The starting design was a helical minibinder of 94 residues, set against a DUF4232 domain-containing protein from Streptomycetaceae.

Target sequence: MAEHGGEGAGDGRADDLEITAKDGTIDGDPDGTVVVELKNRGGRSCAISGYAGVDLKTNAGSLSAKRTGEQAPSAIVKAGESTFFGINYPYNKSGGSGIRVTGVLVTPPNETKTVSLPWPGAATLPVTDGSGSPVKVGPIGSAGQGG

Starting binder sequence: DDEDEDRRRIRRRLRKIFRRYFKRFRRAKRKGDEGFQRFIFRKFARRFFRFIRRVADSDNRRYLRRIILRFIRAFIKRARLRAAYYRLLYRFLQ

A model of the two together, with the target as the first chain:
């Protein structure tokens, strides 16, 4: 968090950010992508960098997205402008019912306040094998393939 | 020969990836959404390199290196992207 980037830049607090999610999957890709937009509704520029916390709400409990580890770019988001990050997830191709996704929780970097959003991706995920989350989150201002 | 057939097959797949991503990019550009344009371009580059890693071998490495740069440069030129997008490309090459 750039707590004080310039005189007008805030820390990207949830109160000043409008956070929305939409399907960002490109036709023909092997995995699904949800794109999260963080729009600066404040009156001044804000600095946002790093990774948001991302947790999927499911019928089997909460599933945290794993960070890709890519370098997060530094970005100033002017008033009225947006930055984006992506959530990459596998499709349930096994023929089983899988894990049902009912929503997504997004926590901007350096914030404890979480925004609950409808999940715009596929309704189910494959059952996990416990070796780690199959859902990945990319850094803010970067590509959305979870990488 | 077989090498020429493999190269044509790879090129067709790369062209397909290019067209799908460029279509989405143009939609973002028409909306004036520069942040989302950048998002799509980075996603394109990652998808492109992911495919290449799957099909690369010792026999086609030189060809693939040349064609990758050609496709990504074409994306940047057709999209009228600023020079900063070439910097993003170099990150993927490292």
């Amino acid at each position: 968090m750039a707590e004080h980037g310039g005189e007008g830049a805030g820390d990207g607090r949830a109160d000043d950010l409008e956070i929305t999610a939409k399907d960002g999957t490109i036709d023909g890709d092997p995995d699904g992508t949800v794109v999260v937009e963080l729009k600066n509704r404040g009156g001044r520029s804000c600095a946002i960098s790093g990774y948001a916390g991302v947790d999927l709400k499911t019928n089997a409990g909460s599933l945290s997205a794993k960070r890709t580890g890519e370098q997060a770019p530094s970005a100033i988001v002017k008033a009225g402008e947006s930055t984006f990050f992506g959530i990459n997830y596998p499709y349930n191709k096994s023929g089983g019912s899988g894990i049902r996704v009912t929503g997504v929780l997004v926590t901007p970097p350096n914030e404890t306040k979480t925004v609950s959003l409808p999940w715009p991706g596929a309704a189910t995920l494959p059952v996990t094998d416990g070796s780690g989350s199959p859902v990945k989150v990319g850094p803010i201002g970067s590509a959305g393939q979870g990488g | 020969d077989d090498e020429d057939e493999d190269r044509r097959r790879i090129r067709r797949r790369l062209r397909k990836i290019f067209r799908r991503y460029f279509k989405r990019f143009r939609r973002a550009k028409r909306k004036g959404d520069e942040g989302f344009q950048r998002f799509i371009f980075r996603k394109f580059a990652r998808r492109f390199f992911r495919f290449i890693r799957r099909v690369a071998d010792s026999d086609n490495r030189r060809y693939l290196r040349r064609i990758i740069l050609r496709f990504i440069r074409a994306f940047i030129k057709r999209a009228r992207l600023r020079a900063a997008y070439y910097r993003l490309l170099y990150r993927f090459l490292q």

The binder's first helix laid R20, Y21 and R24 along the target's D23 to D29 stretch. From its second helix, F36 and F39 rested on the strands around target V35, while K43, R46, R47 and R50 formed salt bridges with target D29, E70 and D31. All structures and effects described here were computed, and none was confirmed by experiment. Each variant was built from the reference, meaning the best design up to that point, and compared with it.

The first variant combined E34K, G35V and R47K and was predicted to bind more tightly, so it became the reference. Binder G35 had only grazed target F84, whereas valine packed against both F84 and E37. K47 kept the salt bridge to target D29, and position 34 made no lasting contact either way. Binder D33 also gained a salt bridge to target K22. The added nonpolar contact at position 35 is a plausible cause, though it was not tested alone.

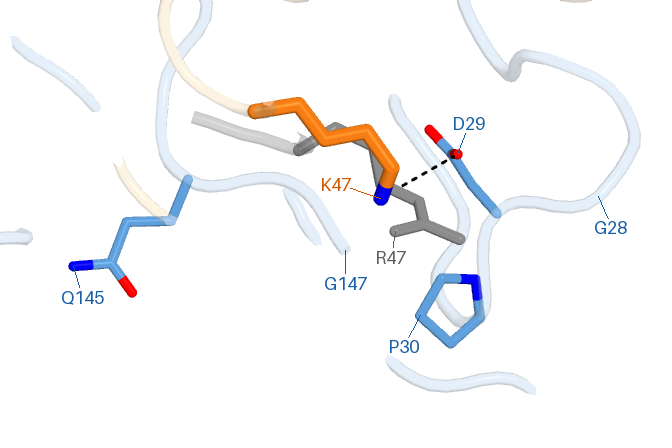
R47K beside target G28, D29 and P30, with the old side chain in gray, the new one in orange and target residues in blue. Each close-up shows one of several predicted models, with close polar atoms joined by dashes; the text counts only contacts that most of the models share.

With F39M, K43N and K47Y, the binder was far less likely to bind, by the model, and had no reliable placement on the target. F39 had covered target T33, V35, F84, G86 and A143, K43 had hydrogen-bonded to target T33, and K47 had paired with D29. Losing an aromatic ring and two positive charges together left the cause open.

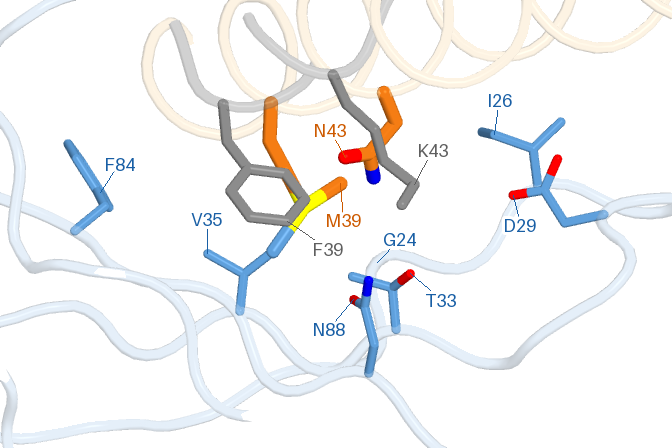
F39M and K43N near target D29, T33, V35 and F84.

The pair F36Y and F39M was expected to hurt badly, and no dependable complex emerged. Binder F36 had lain against target K22, G24 and V35, where an added hydroxyl might be hard to accommodate. The recurrence of F39M, however, suggested that flexible methionine was a poor stand-in for the flat ring.

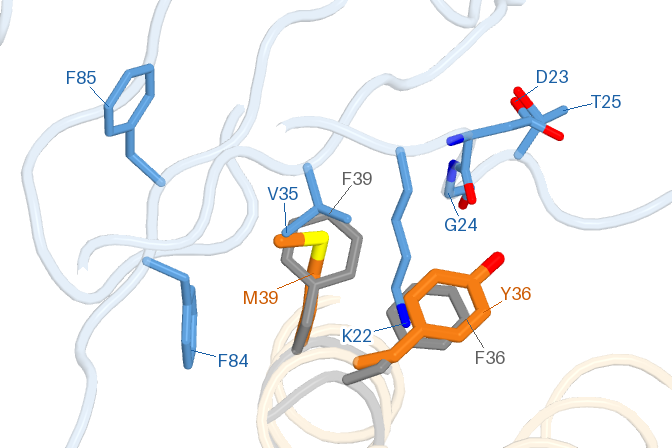
F36Y and F39M overlaid on the reference pose, near target K22, G24, V35 and F84.

F36L with R46K was expected to help, and both substitutions were carried forward. Leucine still touched target V35 but gave up the contacts with K22 and G24, and lysine preserved the salt bridge to target E70. These contacts did not explain the gain, but position 36 evidently did not need an aromatic ring.

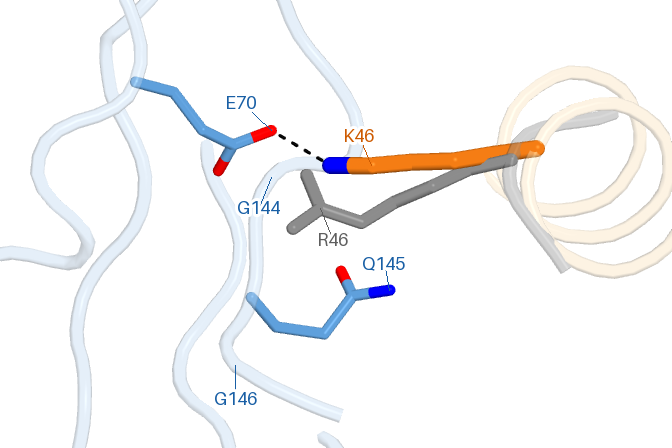
R46K near target E70, G144 and Q145.

A variant carrying R20L and Y21K was predicted to bind much more weakly, and its position on the target became uncertain. Binder R20 had only leaned on target G28, while Y21 had packed against I26 and D29 and hydrogen-bonded to D29. Lysine could in principle pair with aspartate, but it lacks tyrosine's broad packing surface, which may have been the greater loss.

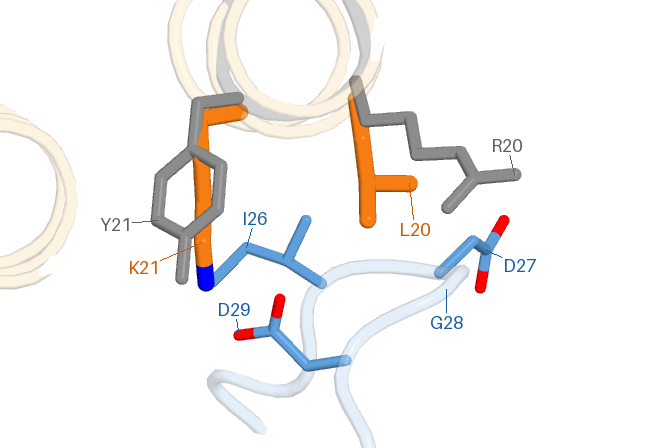
R20L and Y21K overlaid on the reference pose, beside target I26 through D29.

L14I, R42E and K43R together left predicted binding about level, and the reference stood. Position 14 stayed out of the interface. At 42, contacts with target F84 and G141 gave way to a hydrogen bond with the A143 backbone. R43 abandoned target D29 and T33 for N88 and the loop from A143 to G146, while binder K46 lost its bridge to E70. The new contacts apparently just offset the old.

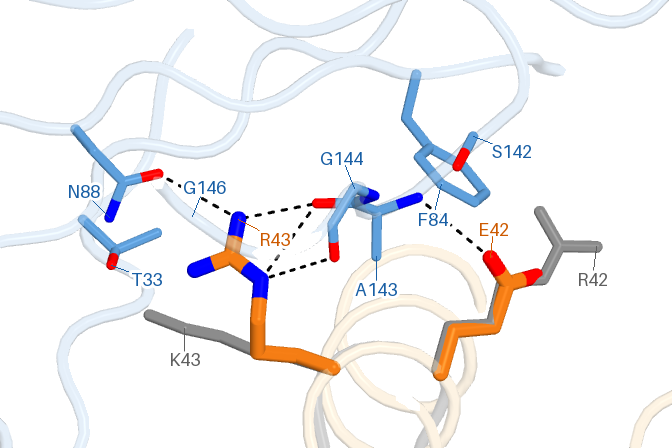
R42E and K43R among target T33, F84, N88 and A143.

R20V and F39M made the binder much less likely to bind, by the model, with no trustworthy arrangement of the two proteins. Valine removed the arginine that had rested on target G28, and methionine again replaced the ring over target V35 and F84. F39M had now fared poorly with three different sets of partners, making it the likelier culprit.

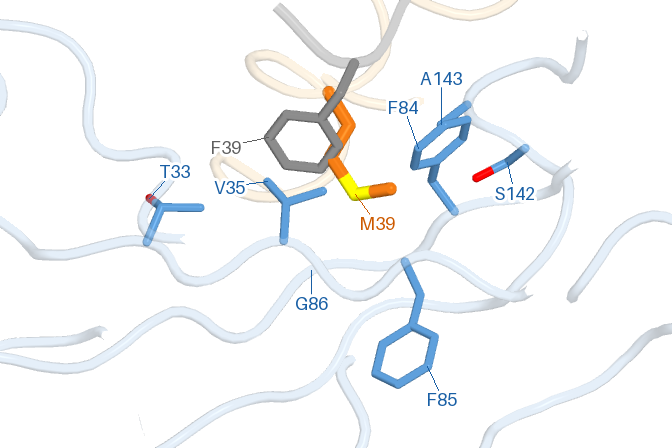
F39M near target T33, V35, F84 and G86.

The combination of Y21R, F39I and R42F was expected to hurt severely, and the binder found no settled site. It removed the tyrosine on target I26 and D29, the ring over the target's strands, and the arginine bonded to the G141 backbone. Isoleucine is hydrophobic, but its branched shape may not cover the same surface as phenylalanine.

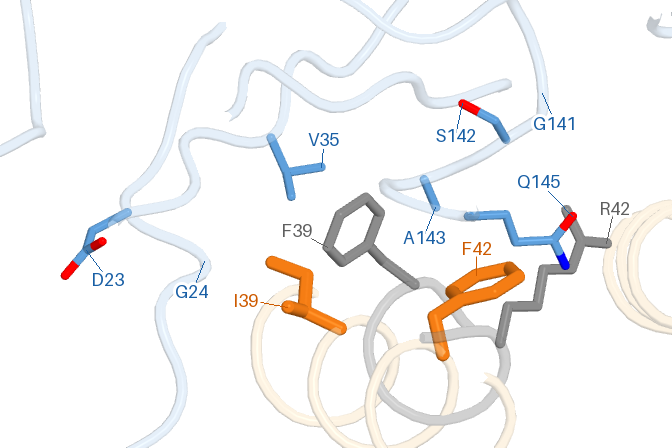
F39I and R42F near target V35, G141, S142 and A143.

For R24L, F39W and K43N, predicted binding was far weaker, and the docking was unreliable. Leucine could not make R24's hydrogen bonds to the backbone of target D23 and T25, nor could asparagine make K43's salt bridge to D29. Tryptophan might have been too large for the F39 site, though the other losses could have sufficed.

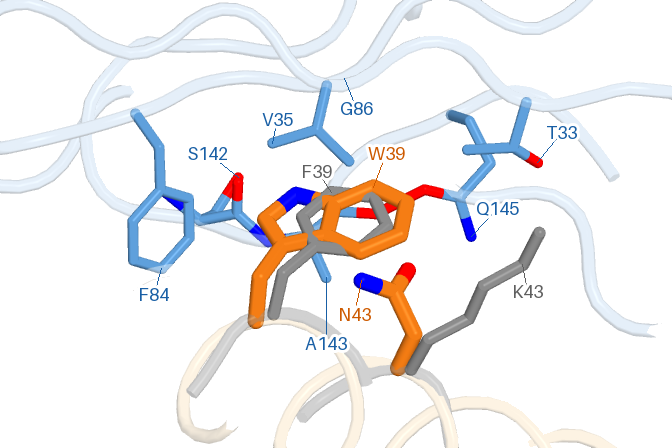
F39W and K43N overlaid on the reference pose, near target T33, V35, F84 and A143.

R38K with K43R was expected to make little difference, and neither was kept. K38 still packed on target F84 but lost arginine's hydrogen bond to the S82 backbone. R43 gave up target D29, retained T33, and reached N88 and the A143 to G146 loop. Once again, arginine's wider network brought no net benefit.

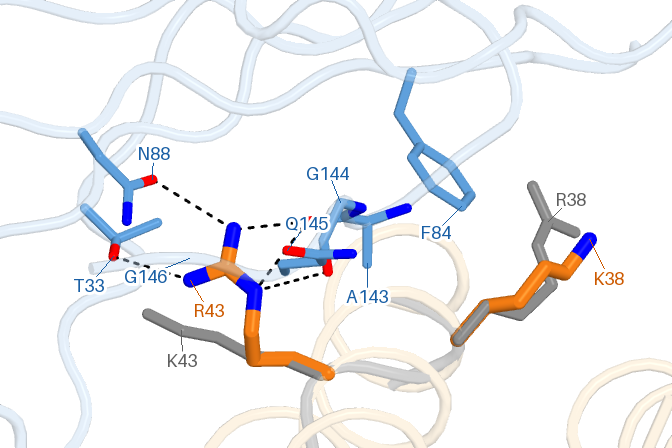
R38K and K43R near target T33, F84, N88 and G144.

The binder bearing V35I and F39N was far less likely to bind, by the model, and yielded no credible complex. Isoleucine only modestly enlarged the side chain against target E37 and F84. Asparagine put a small polar amide on the largely nonpolar patch that F39 had covered, probably the more disruptive change.

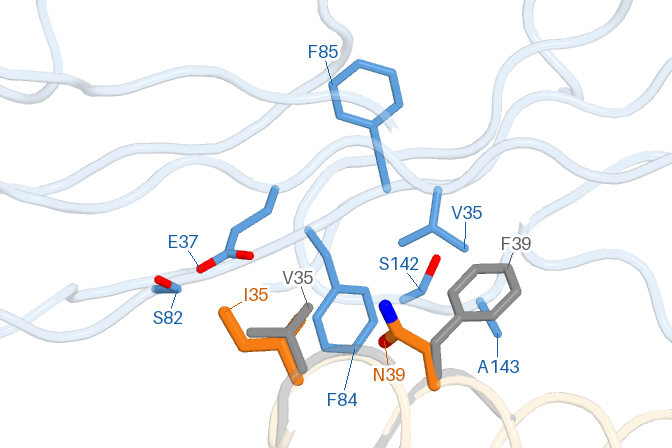
V35I and F39N overlaid on the reference pose, near target V35, E37 and F84.

F39A and R50N were predicted to weaken binding greatly, leaving the pose in doubt. Binder R50 had merely brushed target G146 and G147, so it had little to lose. Alanine, with only a methyl group, would leave target V35 and F84 exposed, which again pointed to position 39.

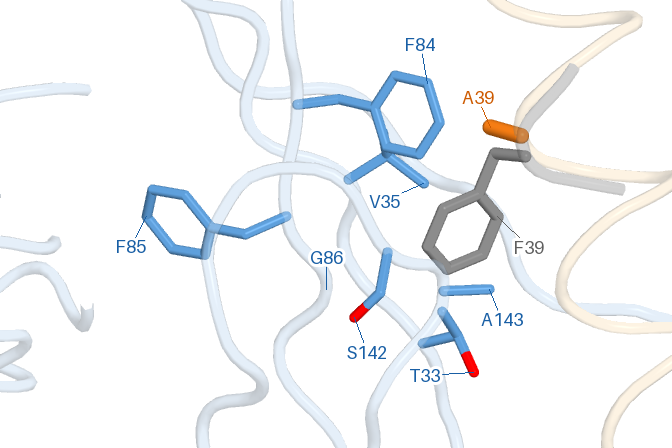
F39A overlaid on the reference pose, near target T33, V35, F84 and G86.

D33E with K46Y was predicted to bind about as well as the reference, which stayed in place. Binder E33 kept the salt bridge to target K22 and no longer sat close to the like-charged E37. Y46 exchanged the bridge to target E70 for packing on Q145, suggesting that this bridge was dispensable.

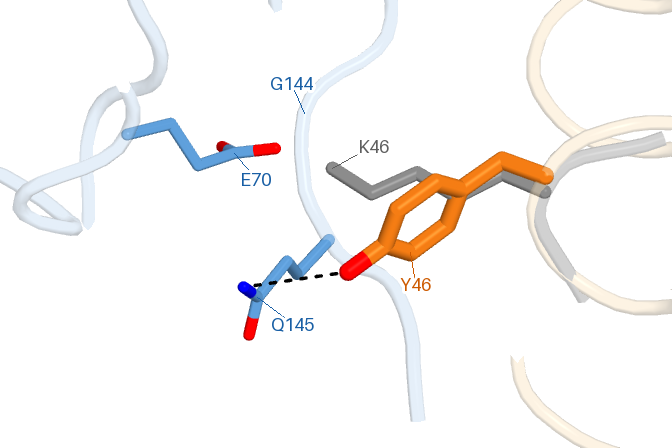
K46Y near target E70, G144 and Q145.

The variant with R7P, R20N and R42E was predicted to bind more tightly and became the reference. Position 7 had no lasting target contact. N20 moved from arginine's contact with target G28 to packing on D27 and hydrogen-bonding to its backbone. E42 traded target F84 and G141 for the A143 backbone, and binder R38 lost its bond to S82. Since R42E had appeared in a neutral variant, the short polar N20 was an attractive explanation, though an unproven one.

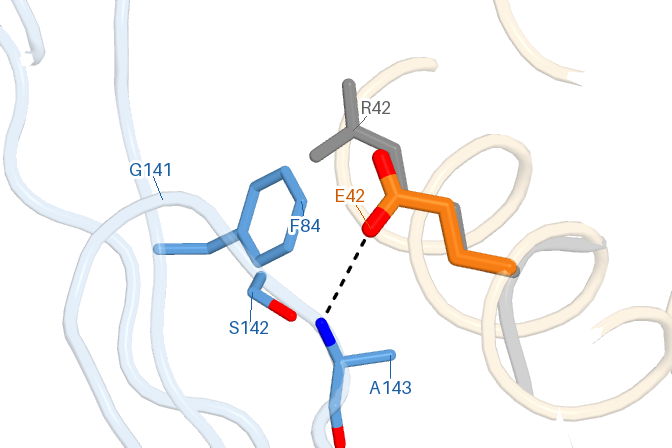
R42E near target F84, G141, S142 and A143.

N20K, V35K and E42V were expected to hurt greatly, and the binder could no longer be placed with confidence. They replaced the side chains bonded to the backbone of target D27 and A143, along with the valine against E37 and F84. Lysine at 35 might have paired with E37, but it also brought a charge to a spot suited to compact packing.

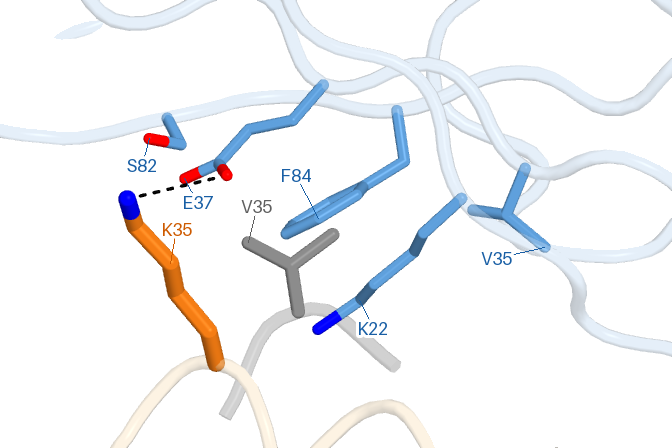
V35K near target K22, E37, S82 and F84.

The best design overall carried R7P, R20N, E34K, G35V, F36L, R42E, R46K and R47K. It had a confidently modelled interface and was predicted to bind far more tightly than the starting design.

Final binder sequence: DDEDEDPRRIRRRLRKIFRNYFKRFRRAKRKGDKVLQRFIFEKFAKKFFRFIRRVADSDNRRYLRRIILRFIRAFIKRARLRAAYYRLLYRFLQ

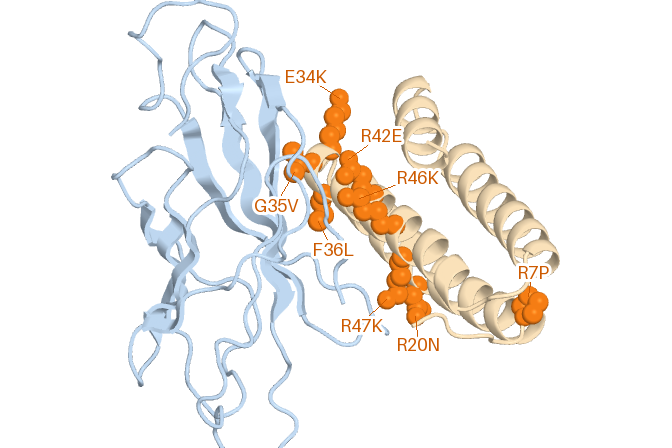
The final complex, with the target in pale blue, the binder in pale orange and side chains that differ from the start as orange spheres.

The predictions favored a hydrophobic center on the binder's second helix: F39 over target T33, V35, F84, G86 and A143, flanked by a compact valine at 35 and leucine at 36. Every variant that replaced F39 fared far worse, although each carried other substitutions too. On the first helix, the favored residues were N20, Y21 and R24, offering hydrogen bonds and packing along target D23 to D29. Positive side chains at binder 43 and 47 suited the acidic D29, while positions 33, 38, 42 and 46 tolerated some change. On this evidence, a designer should avoid replacing F39 or Y21, and be wary of removing the charge at 43 or adding one at 35.